# Mutating a minibinder against dihydrofolate reductase

The binder covered a patch of dihydrofolate reductase where two helices and their neighbouring loops presented hydrophobic side chains among many charged ones.

Target sequence: MISMIAAFSKGRVIGKDGEMPWHLPADLKHFKNVTSGHPVLMGRKTFESIGRPLPKRQNIVLTRDKDFTSQGIEVIHDFSEVDPLMADEKEFFVIGGATIYEQLMKKAERLYITEIEATFEGDTHFPPISDLEWKVVSSEKGIVDEKNPYPHTFIIYERI

Starting sequence of the 73-residue binder: DIAEEVEEMFDAAVDAFWDIFENRDNGAEKADEIASDYYFIKKQRRRARRVKNPEEKKKILEDFKKIAEKLSQ

The two are predicted to dock like this:
Amino acid sequence: MISMIAAFSKGRVIGKDGEMPWHLPADLKHFKNVTSGHPVLMGRKTFESIGRPLPKRQNIVLTRDKDFTSQGIEVIHDFSEVDPLMADEKEFFVIGGATIYEQLMKKAERLYITEIEATFEGDTHFPPISDLEWKVVSSEKGIVDEKNPYPHTFIIYERI
Amino acid sequence: DIAEEVEEMFDAAVDAFWDIFENRDNGAEKADEIASDYYFIKKQRRRARRVKNPEEKKKILEDFKKIAEKLSQ
Repeated sequence: MISMIAAFSKGRVIGKDGEMPWHLPADLKHFKNVTSGHPVLMGRKTFESIGRPLPKRQNIVLTRDKDFTSQGIEVIHDFSEVDPLMADEKEFFVIGGATIYEQLMKKAERLYITEIEATFEGDTHFPPISDLEWKVVSSEKGIVDEKNPYPHTFIIYERI
Repeated sequence: DIAEEVEEMFDAAVDAFWDIFENRDNGAEKADEIASDYYFIKKQRRRARRVKNPEEKKKILEDFKKIAEKLSQ
């Protein structure tokens, strides 16, 4: 089962110049709680942004660079290599970037979305979430405080 | 070389961050503080890569050292 996890601001902005525009510690904690103990799939730019393999998870990096290797990760070079990974009954998380989300959206059964109620400049976006294809099954407002200054909502979508 | 030293300290700070953030029970307040350090580490690395002035790079390197020491406690 393929799930996606992402945080985005108004207009589905997920990044600008290879970085998240916001500082929201509650979202990072949410990411840890949802994905810990599950396989994660990411593009090379997302892996380099994280800086190391995420602990307690199988880390899979998709890249066209056939010479790319890194300790503690599994590297694949084609989206067709994802299908054998889905043969397990366990939840498998796509964690970014924009190209990986876009290419695997059709295969996803669940979306874990943090909607951030703020406007940021961005050059990368999460794919559109059609209410003809996706239904909200959970919606929980996050706590706004000094360290988490943006209103945000943790939403789970399931494919209709 | 100062640029190489910045990258080495980034790697050390990121390792310390993930080890603490993922592997220790830190309580809610401390977990928020540690998560905020991650955003700061990434921001400072990008600044260090753009900045040409060696003295500005040294200041960013000092920031990495402080965070790595903090996260080692």

All structures and binding changes were computed rather than measured, reflecting how a structure prediction model judged each interface. Each mutant was made from, and compared with, the best design so far, called the template. Mutations always refer to the binder.

## 1. D32T and R50G

With D32T and R50G, both in helix 2, predicted affinity fell sharply. Asp32 had formed a salt bridge with target Lys29, while Arg50 had no stable contact. The mutant could not be placed reliably. Threonine lacks the charge and glycine tends to destabilize helices, so either could have contributed.

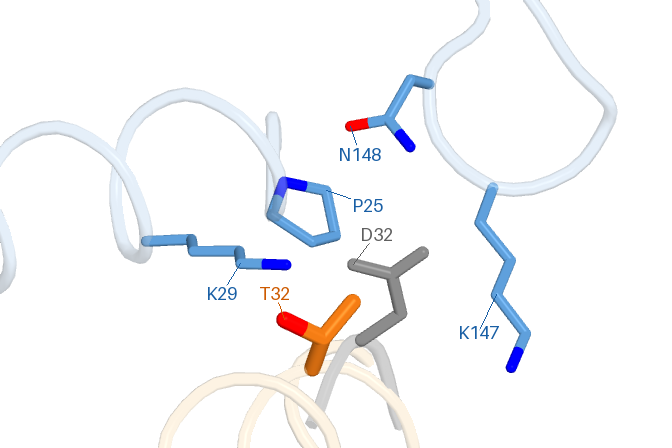
D32T near target Pro25, Lys29, Lys147 and Asn148, with the old side chain gray, the new one orange and target residues blue. Only one of the repeated predictions is pictured each time, with dashes for its possible hydrogen bonds; the text follows the consensus of the predictions, so the two can differ.

## 2. R24I and R46Q

R24I and R46Q raised predicted affinity greatly. In the loop after helix 1, Arg24 had made no lasting contact, whereas the backbone of Ile24 hydrogen-bonded to target Lys32. Nearby, binder Asn23 and Asn26 gained hydrogen bonds to target Lys56 and Lys29, respectively, suggesting a better-seated loop. In helix 2, Gln46 lay against target Glu19 as arginine had. Both mutations entered the template, their separate effects unknown.

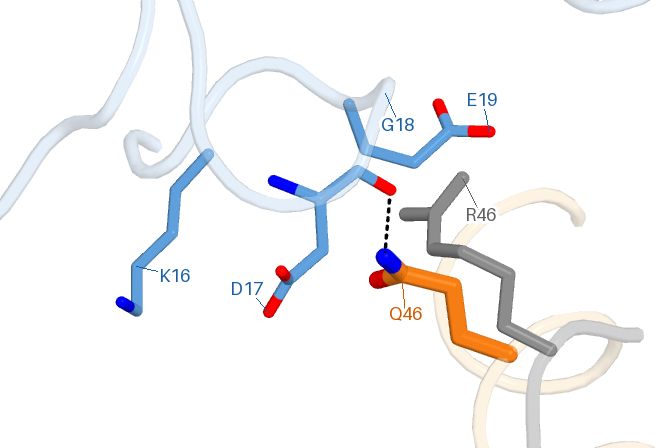
R46Q beside target Lys16, Asp17, Gly18 and Glu19.

## 3. N26L and R50K

Predicted affinity fell with N26L and R50K. Loop residue Asn26 had hydrogen-bonded to target Lys29, Lys32 and Asn33, but leucine, which has no polar side-chain group, lost touch with the target. Lys50 gained a salt bridge to target Asp17, apparently too little to compensate.

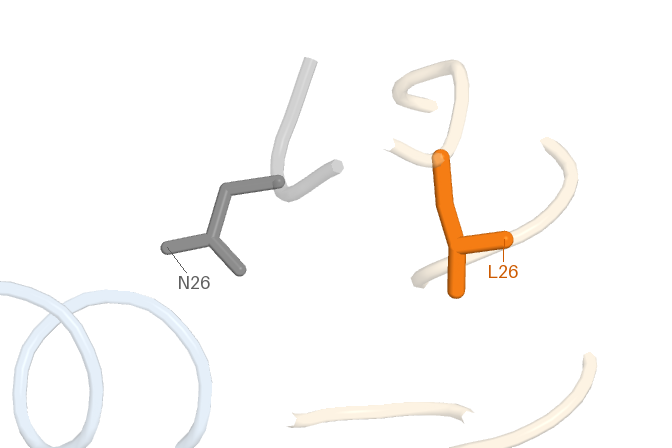
N26L, with the template superposed on the new pose and no target residue near enough to draw.

## 4. F10L and Y38A

Combining F10L with Y38A caused a steep fall in predicted affinity. Phe10 in helix 1 had rested on target Gly51, and Tyr38 in helix 2 on target Leu28. No dependable pose emerged, perhaps because the smaller side chains left hydrophobic surface uncovered.

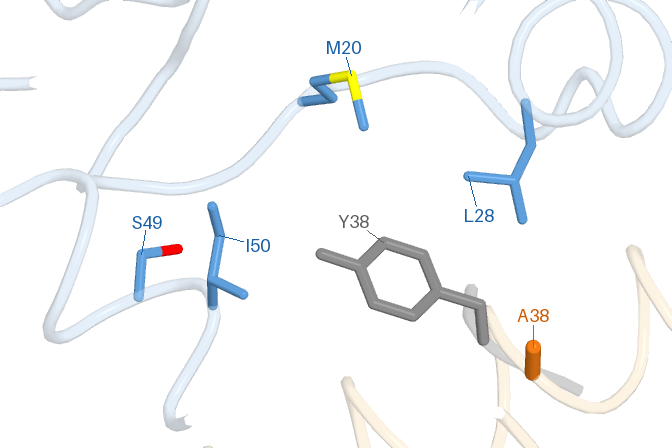
Y38A near target Met20, Leu28, Ser49 and Ile50.

## 5. N26E and Q46N

N26E with Q46N lowered predicted affinity. Glu26 kept the hydrogen bond to target Asn33 but lost those to Lys29 and Lys32, despite its complementary charge. The shorter Asn46 still touched target Glu19 and added a hydrogen bond to it. The reduced loop network was a plausible, though unisolated, cause.

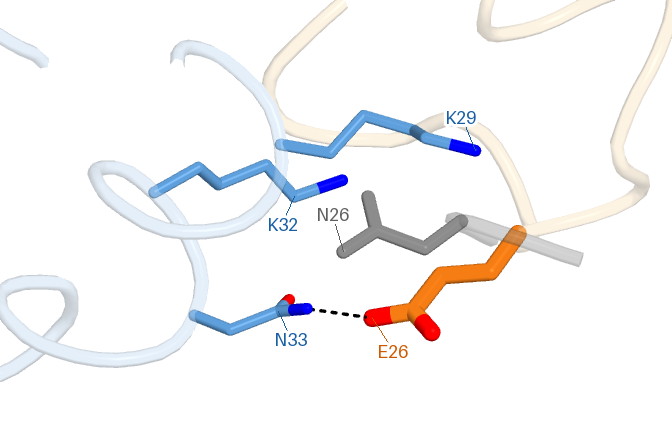
N26E beside target Lys29, Lys32 and Asn33.

## 6. F10D and D11P

For F10D and D11P, predicted affinity dropped heavily. Phe10 had covered target Gly51, which Asp11 only grazed. The mutant's placement was uncertain. Aspartate replaced a nonpolar ring with a charge, and proline, lacking a backbone NH, may have disrupted helix 1.

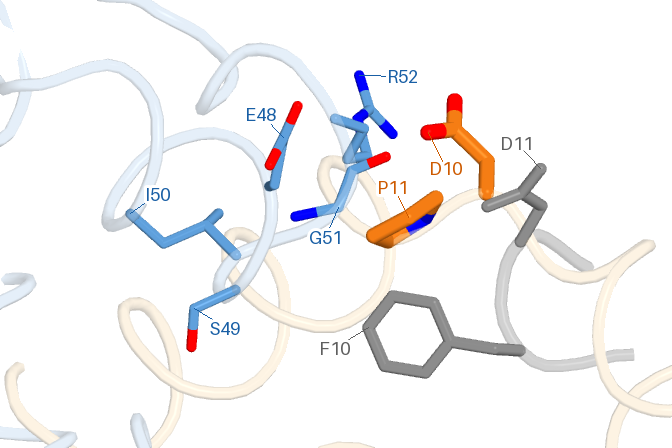
F10D and D11P superposed on the template's pose, near target Glu48, Ser49, Ile50, Gly51 and Arg52.

## 7. I24T and Y38M

I24T and Y38M sent predicted affinity far down. Ile24 had bonded through its backbone to target Lys32, and Tyr38 had leaned on target Leu28. Again no trustworthy pose was found. Together with mutant 4, this hinted that position 38 needed its ring, although both mutants carried another change.

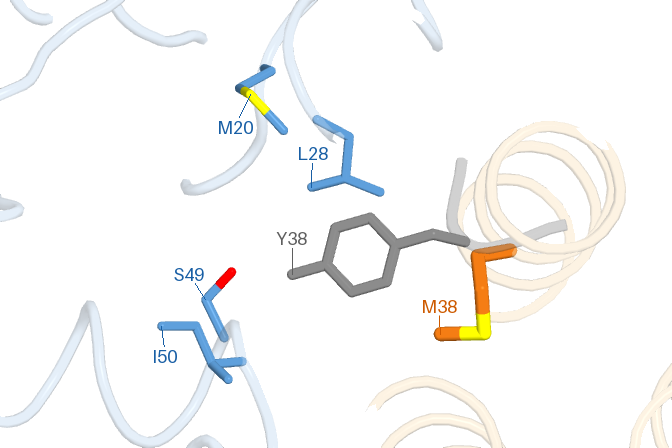
Y38M superposed on the template's pose, near target Met20, Leu28, Ser49 and Ile50.

## 8. V14I and D32F

The pair V14I and D32F reduced predicted affinity. In helix 1, Val14 had sat against target Gly51, while the larger isoleucine merely brushed Ile50 and Gly51. Phe32 lay against target Pro25, Ala26 and Lys29 but gave up the Lys29 salt bridge. The added packing may not have repaid these losses.

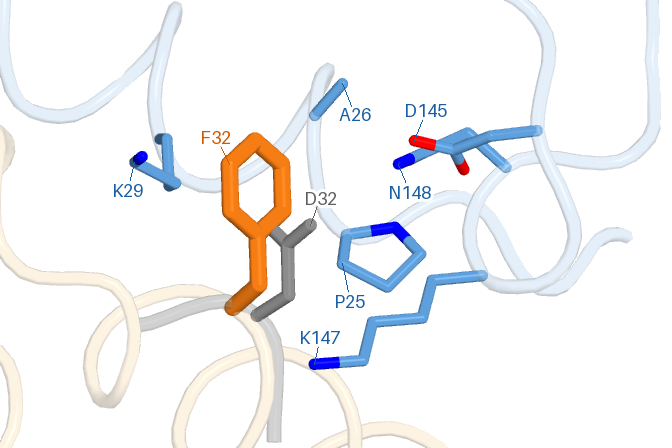
D32F among target Pro25, Ala26, Lys29, Asp145, Lys147 and Asn148.

## 9. V14A and N53D

With V14A and N53D, predicted affinity rose. Ala14 kept valine's contact with target Gly51. Binder Phe10 now reached target Ile50, and binder Trp18 reached target Leu28 and Phe31, so the smaller residue may have let helix 1 settle closer. Loop position 53 had no persistent contact before or after, though an indirect effect remained possible. Both mutations were carried forward.

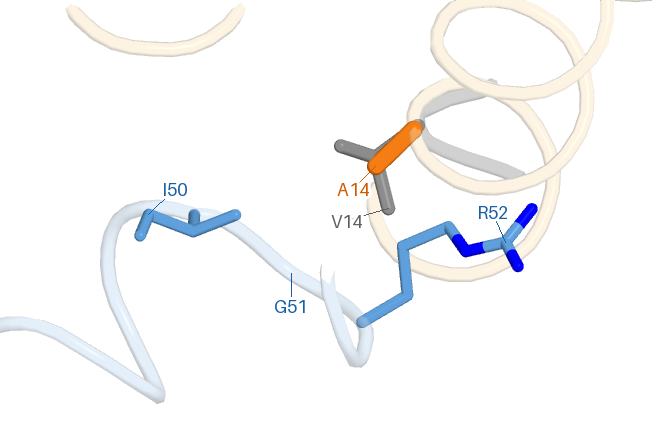
V14A beside target Ile50, Gly51 and Arg52.

## 10. N26L and S36D

N26L and S36D left predicted affinity essentially unchanged. This time Leu26 stayed against target Lys29 and Lys32, keeping a backbone hydrogen bond to Lys29 but losing asparagine's bonds to Lys32 and Asn33. In helix 2, Ser36 had scarcely met the target, whereas Asp36 hydrogen-bonded to target His23 and paired with Lys147. Gains and losses may have cancelled, and the template was retained.

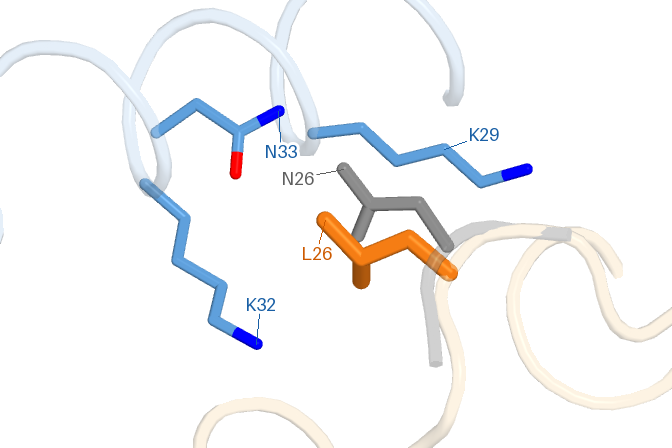
N26L beside target Lys29, Lys32 and Asn33.

## 11. S36D and F64L

When S36D was paired with F64L, predicted affinity fell. Asp36 again engaged target His23 and Lys147, and position 64 in helix 3 stayed clear of the target. However, binder Phe10, Ala14 and Trp18 lost contact with target Ile50, Gly51 and Leu28, respectively. Shrinking Phe64 may have altered the support behind helix 1.

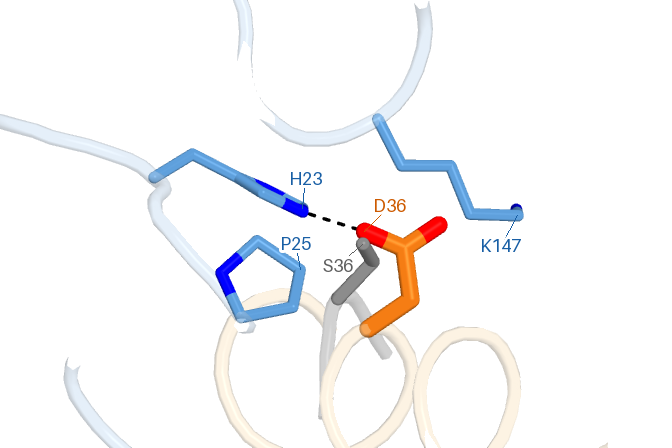
S36D near target His23, Pro25 and Lys147.

## 12. N26L and K42T

A large fall in predicted affinity followed N26L and K42T. Leu26 made none of asparagine's contacts. Lys42 in helix 2 had formed a salt bridge with target Glu19 and hydrogen bonds with Ser49, while the short, neutral threonine hardly reached Glu19. Since N26L had been tolerated in mutant 10, losing the lysine was the likelier cause.

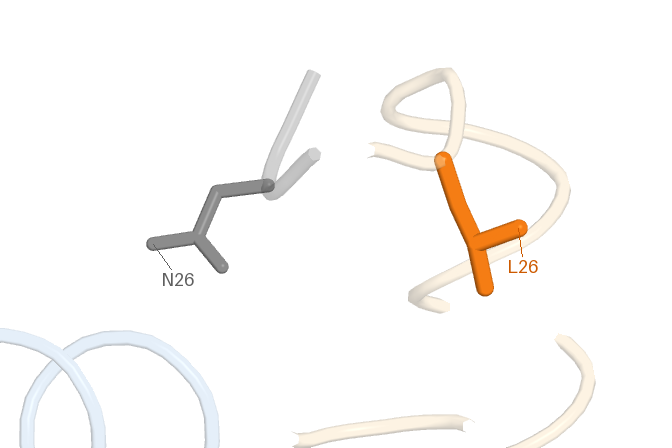
N26L, with the template overlaid on the new pose and no target residue within drawing range.

## 13. E22W and Y39F

E22W and Y39F cut predicted affinity severely. Trp22, in helix 1, kept contact with target Lys32, Ser36 and Pro55 but could not reproduce glutamate's salt bridge to Arg57. Phe39, in helix 2, preserved tyrosine's packing but, without the hydroxyl, lost the hydrogen bond to the backbone of target Leu24. Packing alone seemed insufficient at one or both positions.

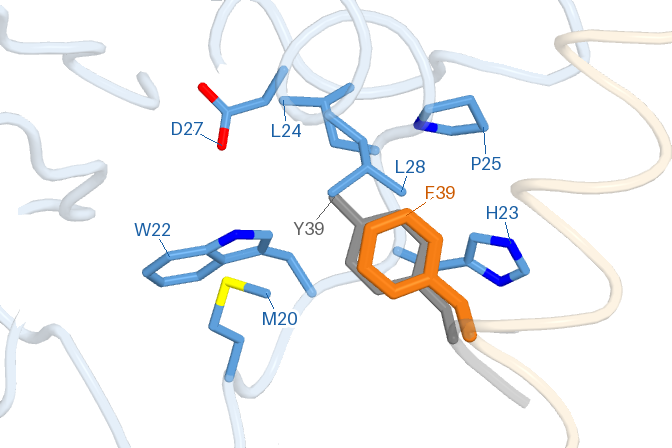
Y39F among target Met20, Trp22, His23, Leu24, Pro25, Asp27 and Leu28.

## 14. F21M and D32N

Predicted affinity fell steeply for F21M and D32N. Phe21 in helix 1 had spanned target Leu28, Lys29 and Lys32, whereas methionine packed only against Lys29. Asn32 traded the salt bridge with target Lys29 for a hydrogen bond and lost contact with Pro25 and Asn148. Removing the negative charge near target Asp145 did not appear to offset this.

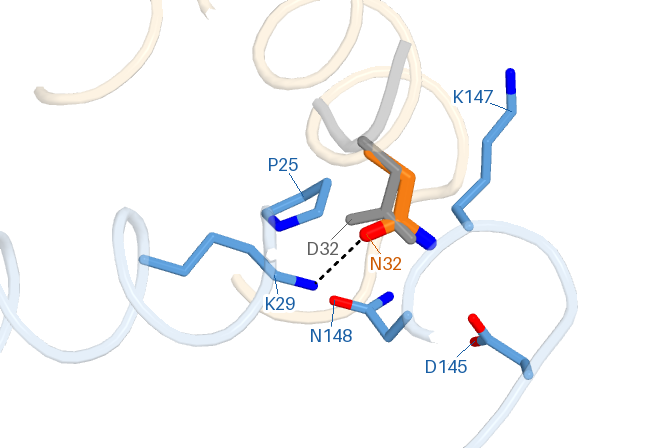
D32N near target Pro25, Lys29, Asp145, Lys147 and Asn148.

## 15. E22D and R50K

The conservative mutations E22D and R50K lowered predicted affinity. Both kept their salt bridges: Asp22 with target Arg57, and Lys50 with target Asp17, which Arg50 reached in this template. The shorter Asp22 lost the hydrogen bond to target Ser36 and the packing against Lys56, suggesting that reach mattered alongside charge.

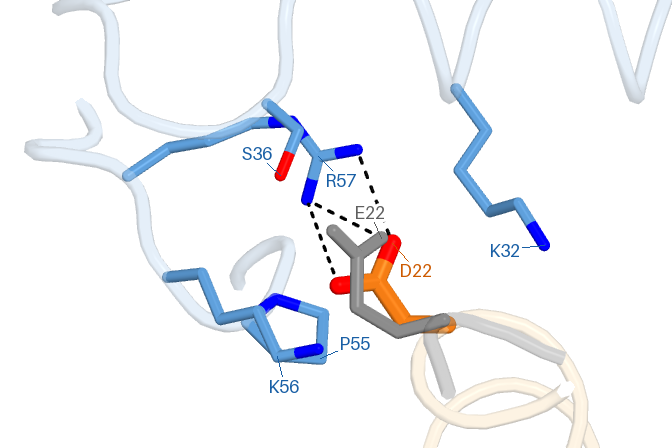
E22D near target Lys32, Ser36, Pro55, Lys56 and Arg57.

## 16. I24Y and Y39M

With I24Y and Y39M, predicted affinity declined markedly. Tyr24 preserved the backbone hydrogen bond to target Lys32. Met39 still touched target His23, Leu24 and Pro25, but lost Met20, Leu28 and the hydrogen bond to Leu24. As in mutant 13, this pointed to the tyrosine without isolating it.

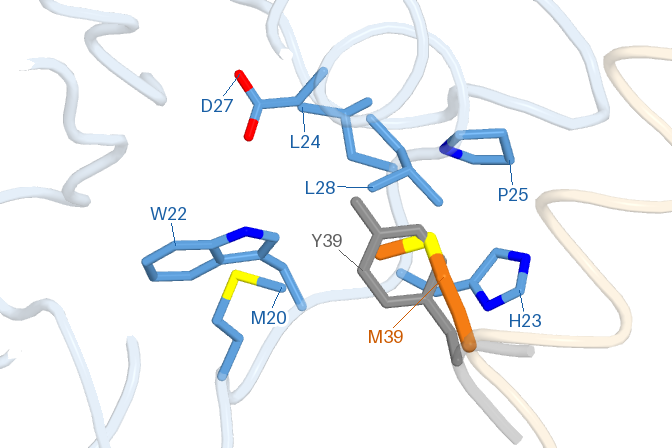
Y39M among target Met20, Trp22, His23, Leu24, Pro25, Asp27 and Leu28.

## What the target wants from a binder

Mutant 9 was the best design, carrying V14A, R24I, R46Q and N53D. Its interface was modelled with confidence, and its predicted affinity was far above that of the start.

Final sequence: DIAEEVEEMFDAAADAFWDIFENIDNGAEKADEIASDYYFIKKQRQRARRVKDPEEKKKILEDFKKIAEKLSQ

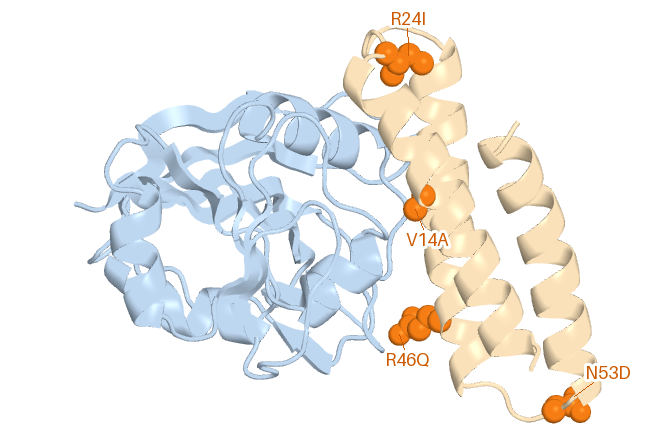
The final complex, with the target pale blue, the binder pale orange and side chains differing from the start as orange spheres.

Because mutations came in pairs, preferences at single positions remained inferences. The predictions favored aromatic cover over target Leu28, Phe31, Ile50 and Gly51, supplied by binder Phe10, Phe17, Trp18, Phe21 and Tyr38, although Phe17 and Trp18 were never varied. They also favored a small residue at binder position 14, and tyrosine at 39 to combine packing with a hydrogen bond to target Leu24.

Around this core, the predictions favored complementary charges with enough reach: binder Glu22 for target Arg57, binder Asp32 for target Lys29, and binder Lys42 for target Glu19. The binder's loop fared best with Ile24 and Asn26, although leucine at 26 was tolerated alongside S36D.

The changes to avoid, on these predictions, were removing interface rings or the Tyr39 hydroxyl, neutralizing or shortening those charged residues, and placing glycine or proline in a helix.